# Side-chain changes at the interface between a nanobody and ribosomal protein bS6

The target was small ribosomal subunit protein bS6 from Eubacteriales: MAKMVNYESIFVVNPQLEDEKIKEIIEKMKSLVESNAQLEKIEEWGKKKLAYEIAKQKEGYYVLMQFTAEPNFPAELERVYKITEGVIRYLIVKRDEKE

The starting binder was a nanobody of 126 residues: QVQLVESGGGLVQAGGSLRLSCAASGLTDSILFMAWFRRAPGKEREFVAAILPKAGSTYYADSVKGRFTISRDHAKNTVSLQMNSLRPEDTAVYYCAAMVGLNISYLDSLENFDYWGQGTRVTVSA

Modelled complex:
Amino acid sequence: MAKMVNYESIFVVNPQLEDEKIKEIIEKMKSLVESNAQLEKIEEWGKKKLAYEIAKQKEGYYVLMQFTAEPNFPAELERVYKITEGVIRYLIVKRDEKE
Amino acid sequence: QVQLVESGGGLVQAGGSLRLSCAASGLTDSILFMAWFRRAPGKEREFVAAILPKAGSTYYADSVKGRFTISRDHAKNTVSLQMNSLRPEDTAVYYCAAMVGLNISYLDSLENFDYWGQGTRVTVSA
């Protein structure tokens, strides 16, 4: 229970949403992590458009978070991602030490 | 479009080391993750390691942790896999792969990777 683990998450917001809604979703996820974990970094990578139609479903507004949390928090983050309208893809992974 | 070219494969004795390189060209700014997969004779491709170049984060399959190191070379478009303490079971064709964006929520899924090299053979003799 006292063990803290380094995590990294990327979530992808529907790029067709208005900018204000996108920012609202980002702030929701930032606040959730700040309330339950130690947020170390959040970076908005922005809208990613690909030149070829084969990758169209991978377009989106990409956001990176790096945080340290107890092992039970990633499940709560995943639950919130799944129920938040506008979050279309996400990844949460345990982070190894940086090189 | 992205092209990937692996190099550095070969024959090595167990306990030895080998360094693989993957050179990417084309629309490389679109790459989200670079990864190494491998396919042993008679087996399916399996995840080995990945790097998120923008953040420098690295990820490893349990079977290679502590032995293999994925890194970004000083050259912007090159990723390397340093393989130490090699074992006969590491014998495989090693493939470089690039993910340009998330499709599903598993880093180690073949479905996320859009571009693949042709592979470089690694043979580890007993």

Residues are numbered sequentially along each chain, not by an antibody convention. The site lay mainly on the target's β-sheet, where Ile10, Trp45, Leu64, Tyr90, Leu91 and Val93 offered nonpolar surface. Around them the target presented charged groups, including Glu8, Lys48, Arg89 and the helical Lys58, and an acidic tail ending at Glu99. The starting nanobody engaged the site with all three complementarity-determining regions (CDRs).

None of these binders was made or assayed, and all structures and effects on binding are predictions. Each round altered the parent sequence, meaning the best design up to that point, and was judged against it.

## 1. Leu52→Glu

The binder was changed by Leu52→Glu, and the predicted consequence was impaired binding. In CDR2, Leu52 had rested against target Trp45. Glutamate kept that contact but brought a negative charge close to target Glu8. Repulsion between the carboxylates probably outweighed a new contact between binder Tyr59 and target Lys94, and leucine was retained.

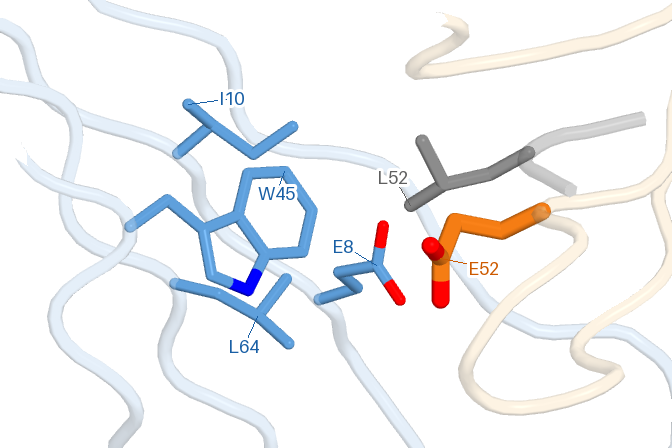
Leu52→Glu, with the old side chain in gray, the new one in orange, and target Glu8, Ile10, Trp45 and Leu64 in blue. Each close-up shows one of several predicted models, with close polar atoms joined by dashes; some don't hold up in repeat predictions, and the text doesn't count them.

## 2. Thr58→Ile

The Thr58→Ile variant was predicted to be a better binder than the parent sequence, and replaced it. The CDR2 threonine had only grazed target Asp96 and Glu99. Isoleucine lay against target Glu97 and Glu99 and formed main-chain hydrogen bonds with Asp96 and Glu97, while the backbone of binder Gly56 paired with that of target Glu99. Even acidic residues offer methylene groups for packing, and the larger side chain may have used these to settle the tail alongside CDR2.

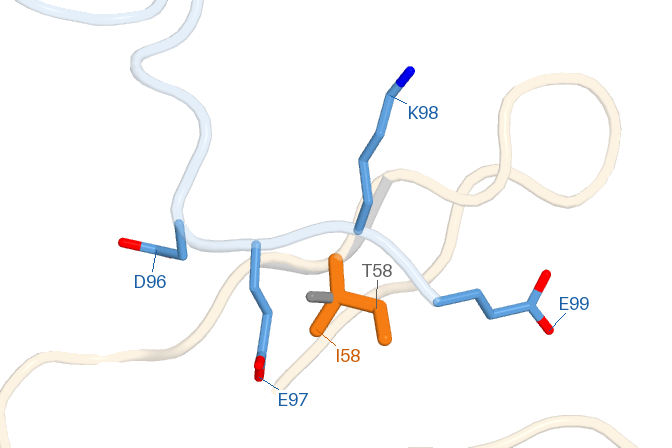
Thr58→Ile beside target Asp96, Glu97, Lys98 and Glu99.

## 3. Leu107→Val

For Leu107→Val, the computed result was much weaker binding. Leu107 in CDR3 had sat against target Leu91, whereas valine, a carbon shorter, scarcely reached Leu91 or Val93. Backbone hydrogen bonds also disappeared from binder Ser30 and Val100 to target Lys48, and from binder Gly101 to target Lys58. The leucine therefore seemed to help seat the loops beyond its own neighborhood, and it stayed.

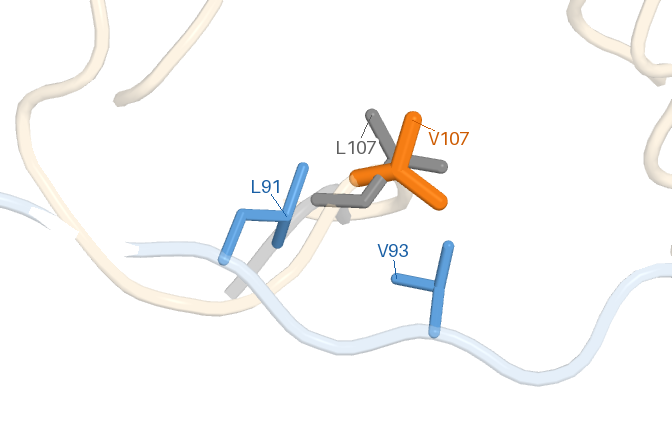
Leu107→Val with target Leu91 and Val93.

## 4. Phe33→Pro + Tyr106→Ile

In terms of predicted binding, Phe33→Pro + Tyr106→Ile was a large step backward, and neither change was kept. Phe33 in CDR1 had covered target Ile10 and Leu91, while Tyr106 in CDR3 only brushed Leu91. The variant could not be placed reliably on the target, so its contacts were unknown. Proline removes both the aromatic ring and a backbone hydrogen-bond donor, a plausible cause, although this round did not separate the two changes.

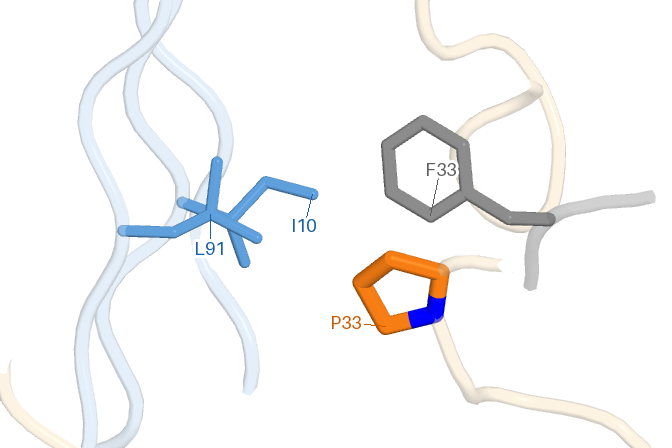
Phe33→Pro with target Ile10 and Leu91.

## 5. Val100→Leu

The Val100→Leu variant brought no predicted gain and no loss. At this CDR3 position, both residues hydrogen-bonded to target Lys48 through the backbone, an interaction that needs no particular side chain. Leucine added a nonpolar contact with target Leu50 without evident benefit, and the parent sequence kept valine.

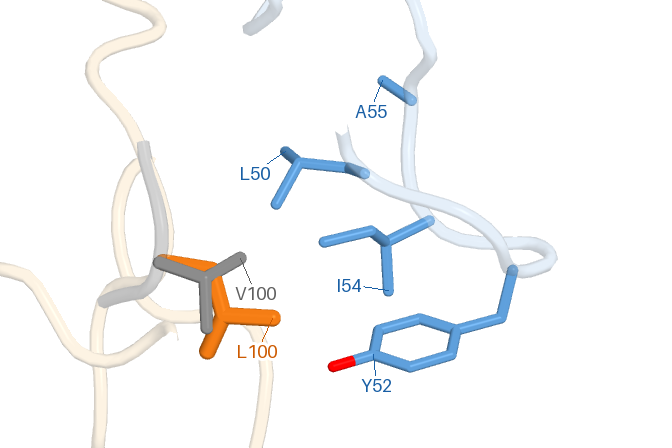
Val100→Leu among target Leu50, Tyr52, Ile54 and Ala55.

## 6. Gly101→Asp

With Gly101→Asp, modelled binding deteriorated sharply relative to the parent sequence. The CDR3 glycine had made a backbone hydrogen bond to target Lys58. Aspartate instead formed a salt bridge with that lysine and touched target Leu50, but the surrounding interface shifted. Binder Ser30 and Val100 lost their hydrogen bonds to target Lys48, and binder Leu32 left target Trp45 for Lys48.

New contacts from binder Asp29 to target Lys48 and binder Gln1 to target Glu53 did not make up the difference. Accommodating the carboxylate apparently cost more than the ion pair returned, and the change was discarded.

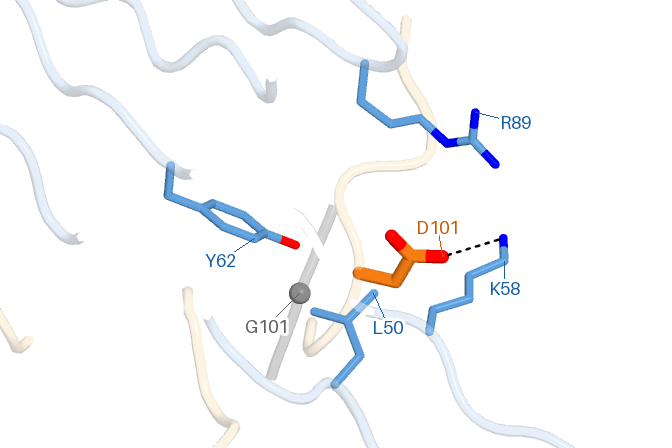
Gly101→Asp with target Leu50, Lys58, Tyr62 and Arg89.

## 7. Ala55→Val + Tyr106→Arg

The binder was changed by Ala55→Val + Tyr106→Arg, and enhanced binding was predicted to follow. Both changes entered the parent sequence. In CDR2, Ala55 had made only glancing contact with target Glu8, Leu64, Gln66 and Lys98, whereas valine fitted against Leu64. Arginine at binder position 106, like the tyrosine before it, hardly met target Leu91. The added nonpolar packing was the more visible explanation, but neither change was tried alone, so the gain belonged to the pair.

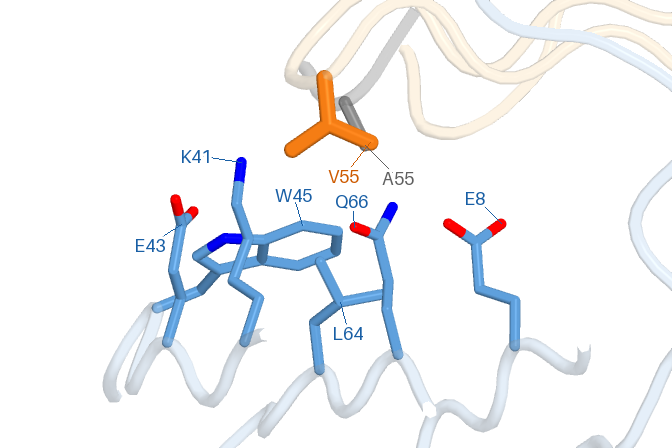
Ala55→Val with target Glu8, Lys41, Glu43, Trp45, Leu64 and Gln66.

## 8. Gly101→Phe

The Gly101→Phe variant was predicted to be about as good a binder as the parent sequence, and was not adopted. In place of glycine's backbone hydrogen bond to target Lys58, phenylalanine lay among target Lys48, Lys49, Leu50 and Lys58. Meanwhile binder Tyr59, Leu102 and Asn112 lost their respective contacts with target Arg95, Ile10 and Lys58. Gains and losses seemed to cancel, suggesting that bulk alone had not been the trouble with aspartate here.

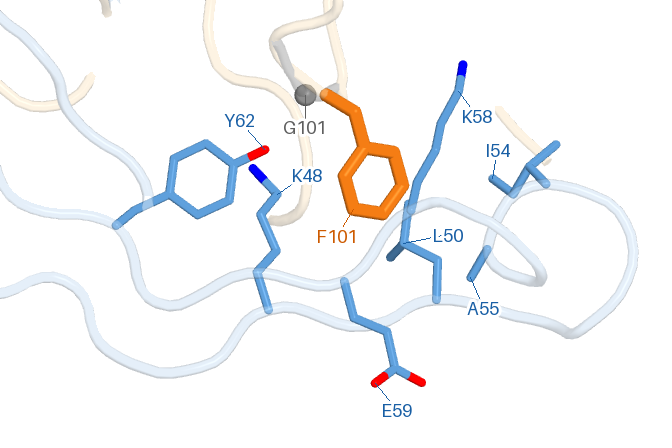
Gly101→Phe among target Lys48, Leu50, Ile54, Lys58 and Tyr62.

## 9. Val55→Lys

The computation for Val55→Lys gave weaker binding to the target. Lysine preserved valine's contact with target Leu64 and reached target Lys41 and Glu43, forming a salt bridge with the glutamate. Its charge, however, also came close to that of Lys41, and contacts were lost between binder Ile51 and target Glu99 and between binder Leu102 and target Ile10. A patch bearing both charges probably suited a compact neutral residue better, and valine remained.

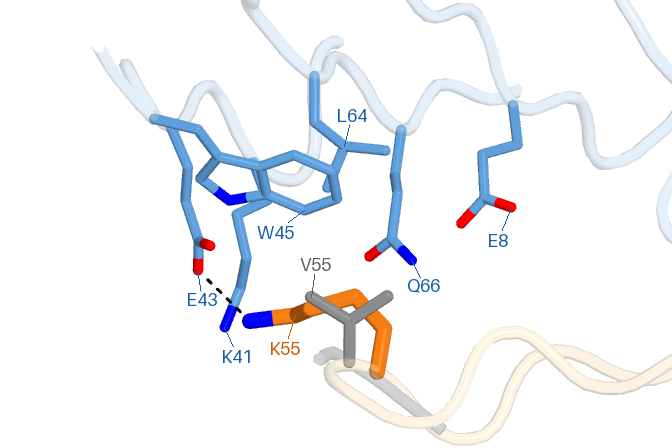
Val55→Lys near target Lys41, Glu43, Trp45 and Leu64.

## 10. Tyr59→Asp

For expected binding, Tyr59→Asp was a major setback, and the parent sequence stood. The CDR2 tyrosine had hydrogen-bonded to target Glu8 while lying along target Val93, Lys94 and Arg95. No dependable bound arrangement emerged for the variant. Aspartate presumably lacked the reach and surface for either role, and its charge would be a poor partner for Glu8.

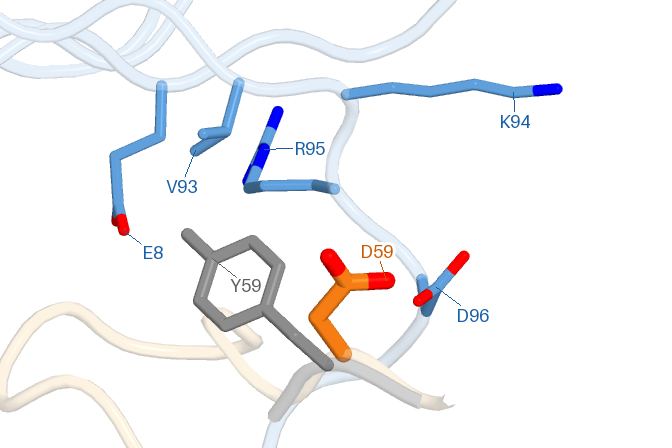
Tyr59→Asp, laid onto the earlier design's pose, with target Glu8, Val93, Lys94, Arg95 and Asp96.

## 11. Leu107→Ile

The Leu107→Ile variant was dropped, being predicted to bind less well. In this parent sequence, leucine contacted both Leu91 and Val93 of the target, but isoleucine held only Val93. Because the two are isomers, the difference pointed to shape. Isoleucine and valine both branch next to the backbone, and both gave up close contact with target Leu91, the shorter valine with the heavier penalty.

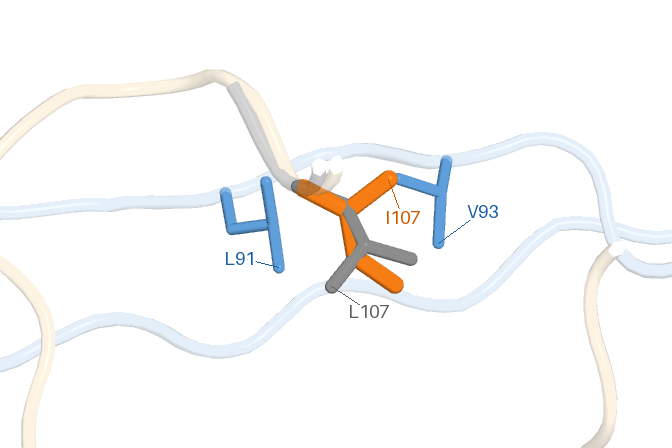
Leu107→Ile with target Leu91 and Val93.

## 12. Leu32→Tyr

After Leu32→Tyr, predicted binding fell far below that of the parent sequence. Leu32 in CDR1 had bridged target Ile10 and Trp45, and with tyrosine the binder's position became uncertain. A longer, rigid ring with a polar tip may not have fitted this nonpolar spot, although no contacts were available to confirm that. Leucine was kept.

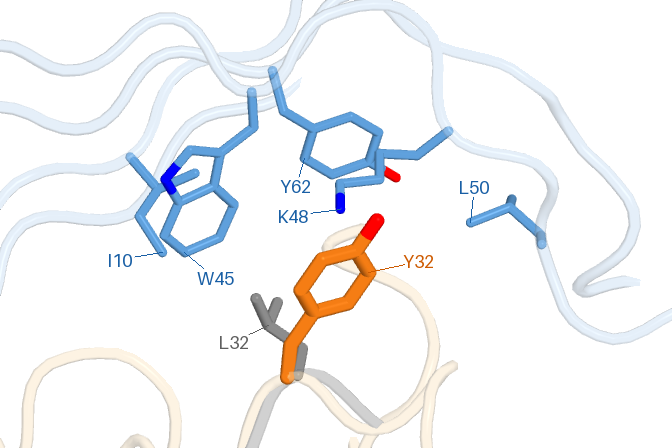
Leu32→Tyr among target Ile10, Trp45, Lys48, Leu50 and Tyr62.

## 13. Ser105→Leu + Asn112→Ser

The binder was changed by Ser105→Leu + Asn112→Ser, with severe impairment of binding as the modelled result. In CDR3, leucine extended position 105's contact from target Tyr90 to include Arg89, and binder Leu102 gained packing against target Tyr62. Binder Ser112, however, made no stable contact where asparagine had provided a backbone hydrogen bond to target Lys58.

Hydrogen bonds from binder Ser30 and Val100 to target Lys48, and from binder Ser57 to target Gln66, also vanished. Extra packing seemingly could not replace these polar anchors. Either change could have been responsible, and both were rejected.

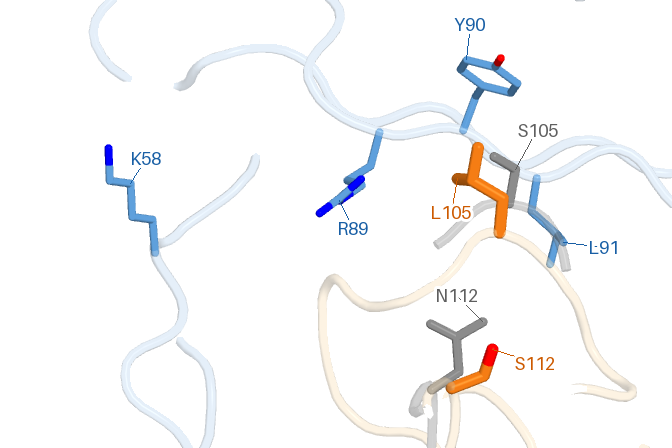
Ser105→Leu + Asn112→Ser with target Lys58, Arg89, Tyr90 and Leu91.

## 14. Ser57→Tyr

The Ser57→Tyr variant was predicted to be a far worse binder than the parent sequence. The small CDR2 serine had hydrogen-bonded to target Glu8 and Gln66, and its replacement left no trustworthy model of the complex. Tyrosine also carries a hydroxyl, but much farther from the backbone, so it probably overshot these partners and crowded the sheet. Serine stayed.

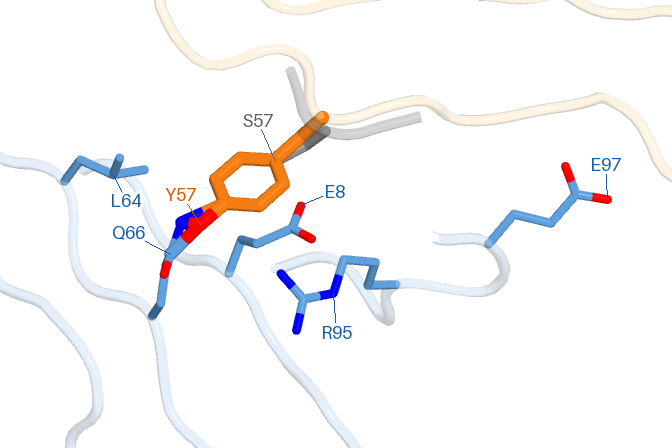
Ser57→Tyr with target Glu8, Leu64, Gln66, Arg95 and Glu97.

## 15. Phe33→Val

For Phe33→Val, computed binding was greatly weakened, and the change was set aside. The phenylalanine had spanned target Ile10 and Leu91, whereas the valine variant had no well-defined placement. Here position 33 was changed alone, and the result suggested that nonpolar character was insufficient without the ring's reach and breadth. That reading also fitted the earlier variant containing proline.

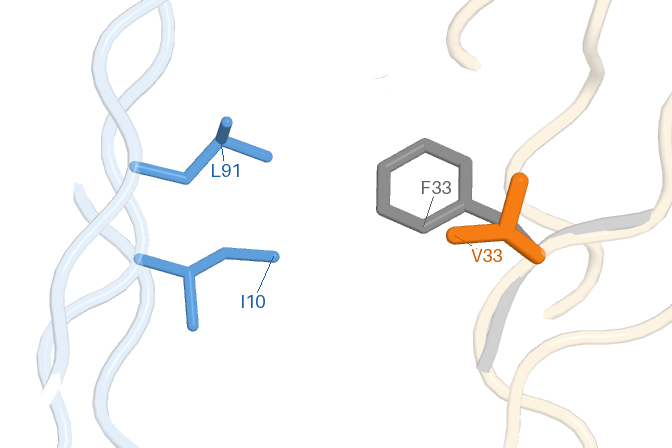
Phe33→Val, superimposed on the earlier design's pose, with target Ile10 and Leu91.

## 16. Ile58→Lys

In terms of predicted binding, Ile58→Lys was neither a clear gain nor a loss, so isoleucine remained. Lysine still lay against target Glu97, but gave up the main-chain hydrogen bond to it and the contact with Glu99. Binder Ile51, Ser57 and Tyr59 also lost contacts with target Glu99, Gln66 and Arg95, respectively. No salt bridge to the acidic tail appeared, and the contacts did not explain why these losses were tolerated.

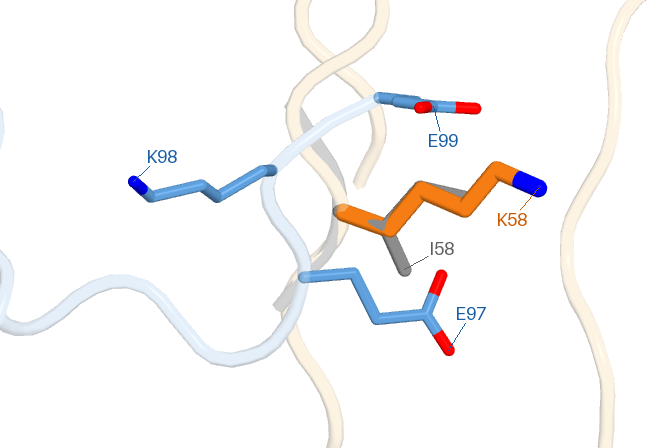
Ile58→Lys beside target Glu97, Lys98 and Glu99.

## 17. Asn103→Asp

The Asn103→Asp variant was kept, as it was predicted to bind better than the parent sequence. In CDR3, aspartate preserved asparagine's contact with target Lys58 and its backbone hydrogen bond to target Arg89, and added a salt bridge to that arginine. Binder Asp114 also gained contact with target Ile54, while binder Ser57, Tyr60 and Leu102 lost their respective interactions with target Gln66, Asp96 and Ile10. The benefit most likely came from adding a complementary charge with almost no change in shape.

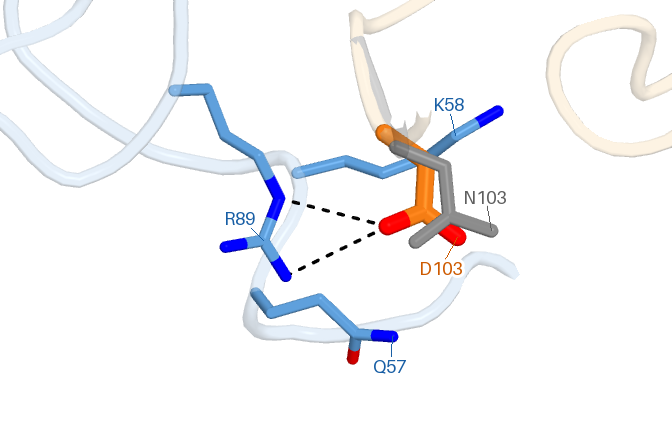
Asn103→Asp with target Gln57, Lys58 and Arg89.

## The resulting design and what the predictions favor

The best design carried Ala55→Val + Thr58→Ile + Asn103→Asp + Tyr106→Arg. It was predicted to bind far better than the starting nanobody, through a confidently modelled interface.

Its sequence was: QVQLVESGGGLVQAGGSLRLSCAASGLTDSILFMAWFRRAPGKEREFVAAILPKVGSIYYADSVKGRFTISRDHAKNTVSLQMNSLRPEDTAVYYCAAMVGLDISRLDSLENFDYWGQGTRVTVSA

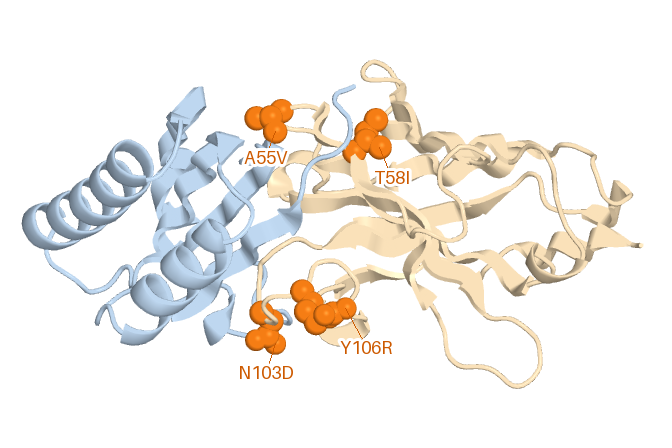
The whole final complex, with the target in pale blue, the binder in pale orange and the side chains that differ from the start as orange spheres.

The predictions favored a binder with closely fitted nonpolar side chains over the target's sheet: an aromatic ring at 33 for target Ile10 and Leu91, leucine at 32 for target Trp45, and leucine at 107 for target Leu91. Target Glu8 was best served by hydroxyl groups at the appropriate distance, from the binder's small Ser57 and long Tyr59. Backbone hydrogen bonds from binder positions 30, 100, 101 and 112 to target Lys48 and Lys58 appeared worth preserving, since several were lost together in strongly disfavored variants.

Toward the edges, the predictions favored aspartate at binder position 103 opposite target Arg89, and isoleucine at 58 along the tail, where lysine did about as well. Valine at 55 was favored in combination with arginine at 106. Additional nonpolar bulk at 100 or 101 was tolerated but gained nothing.

The changes to avoid in the binder were shrinking 33 or 59, β-branching at 107, tyrosine at 32 or 57, and leucine at 105 combined with serine at 112. Charge was disfavored beside a like charge, as at 52 and 55, or where neighboring contacts were disturbed, as at 101. A new salt bridge accompanied better predicted binding only where the side chain kept its shape and its existing contacts.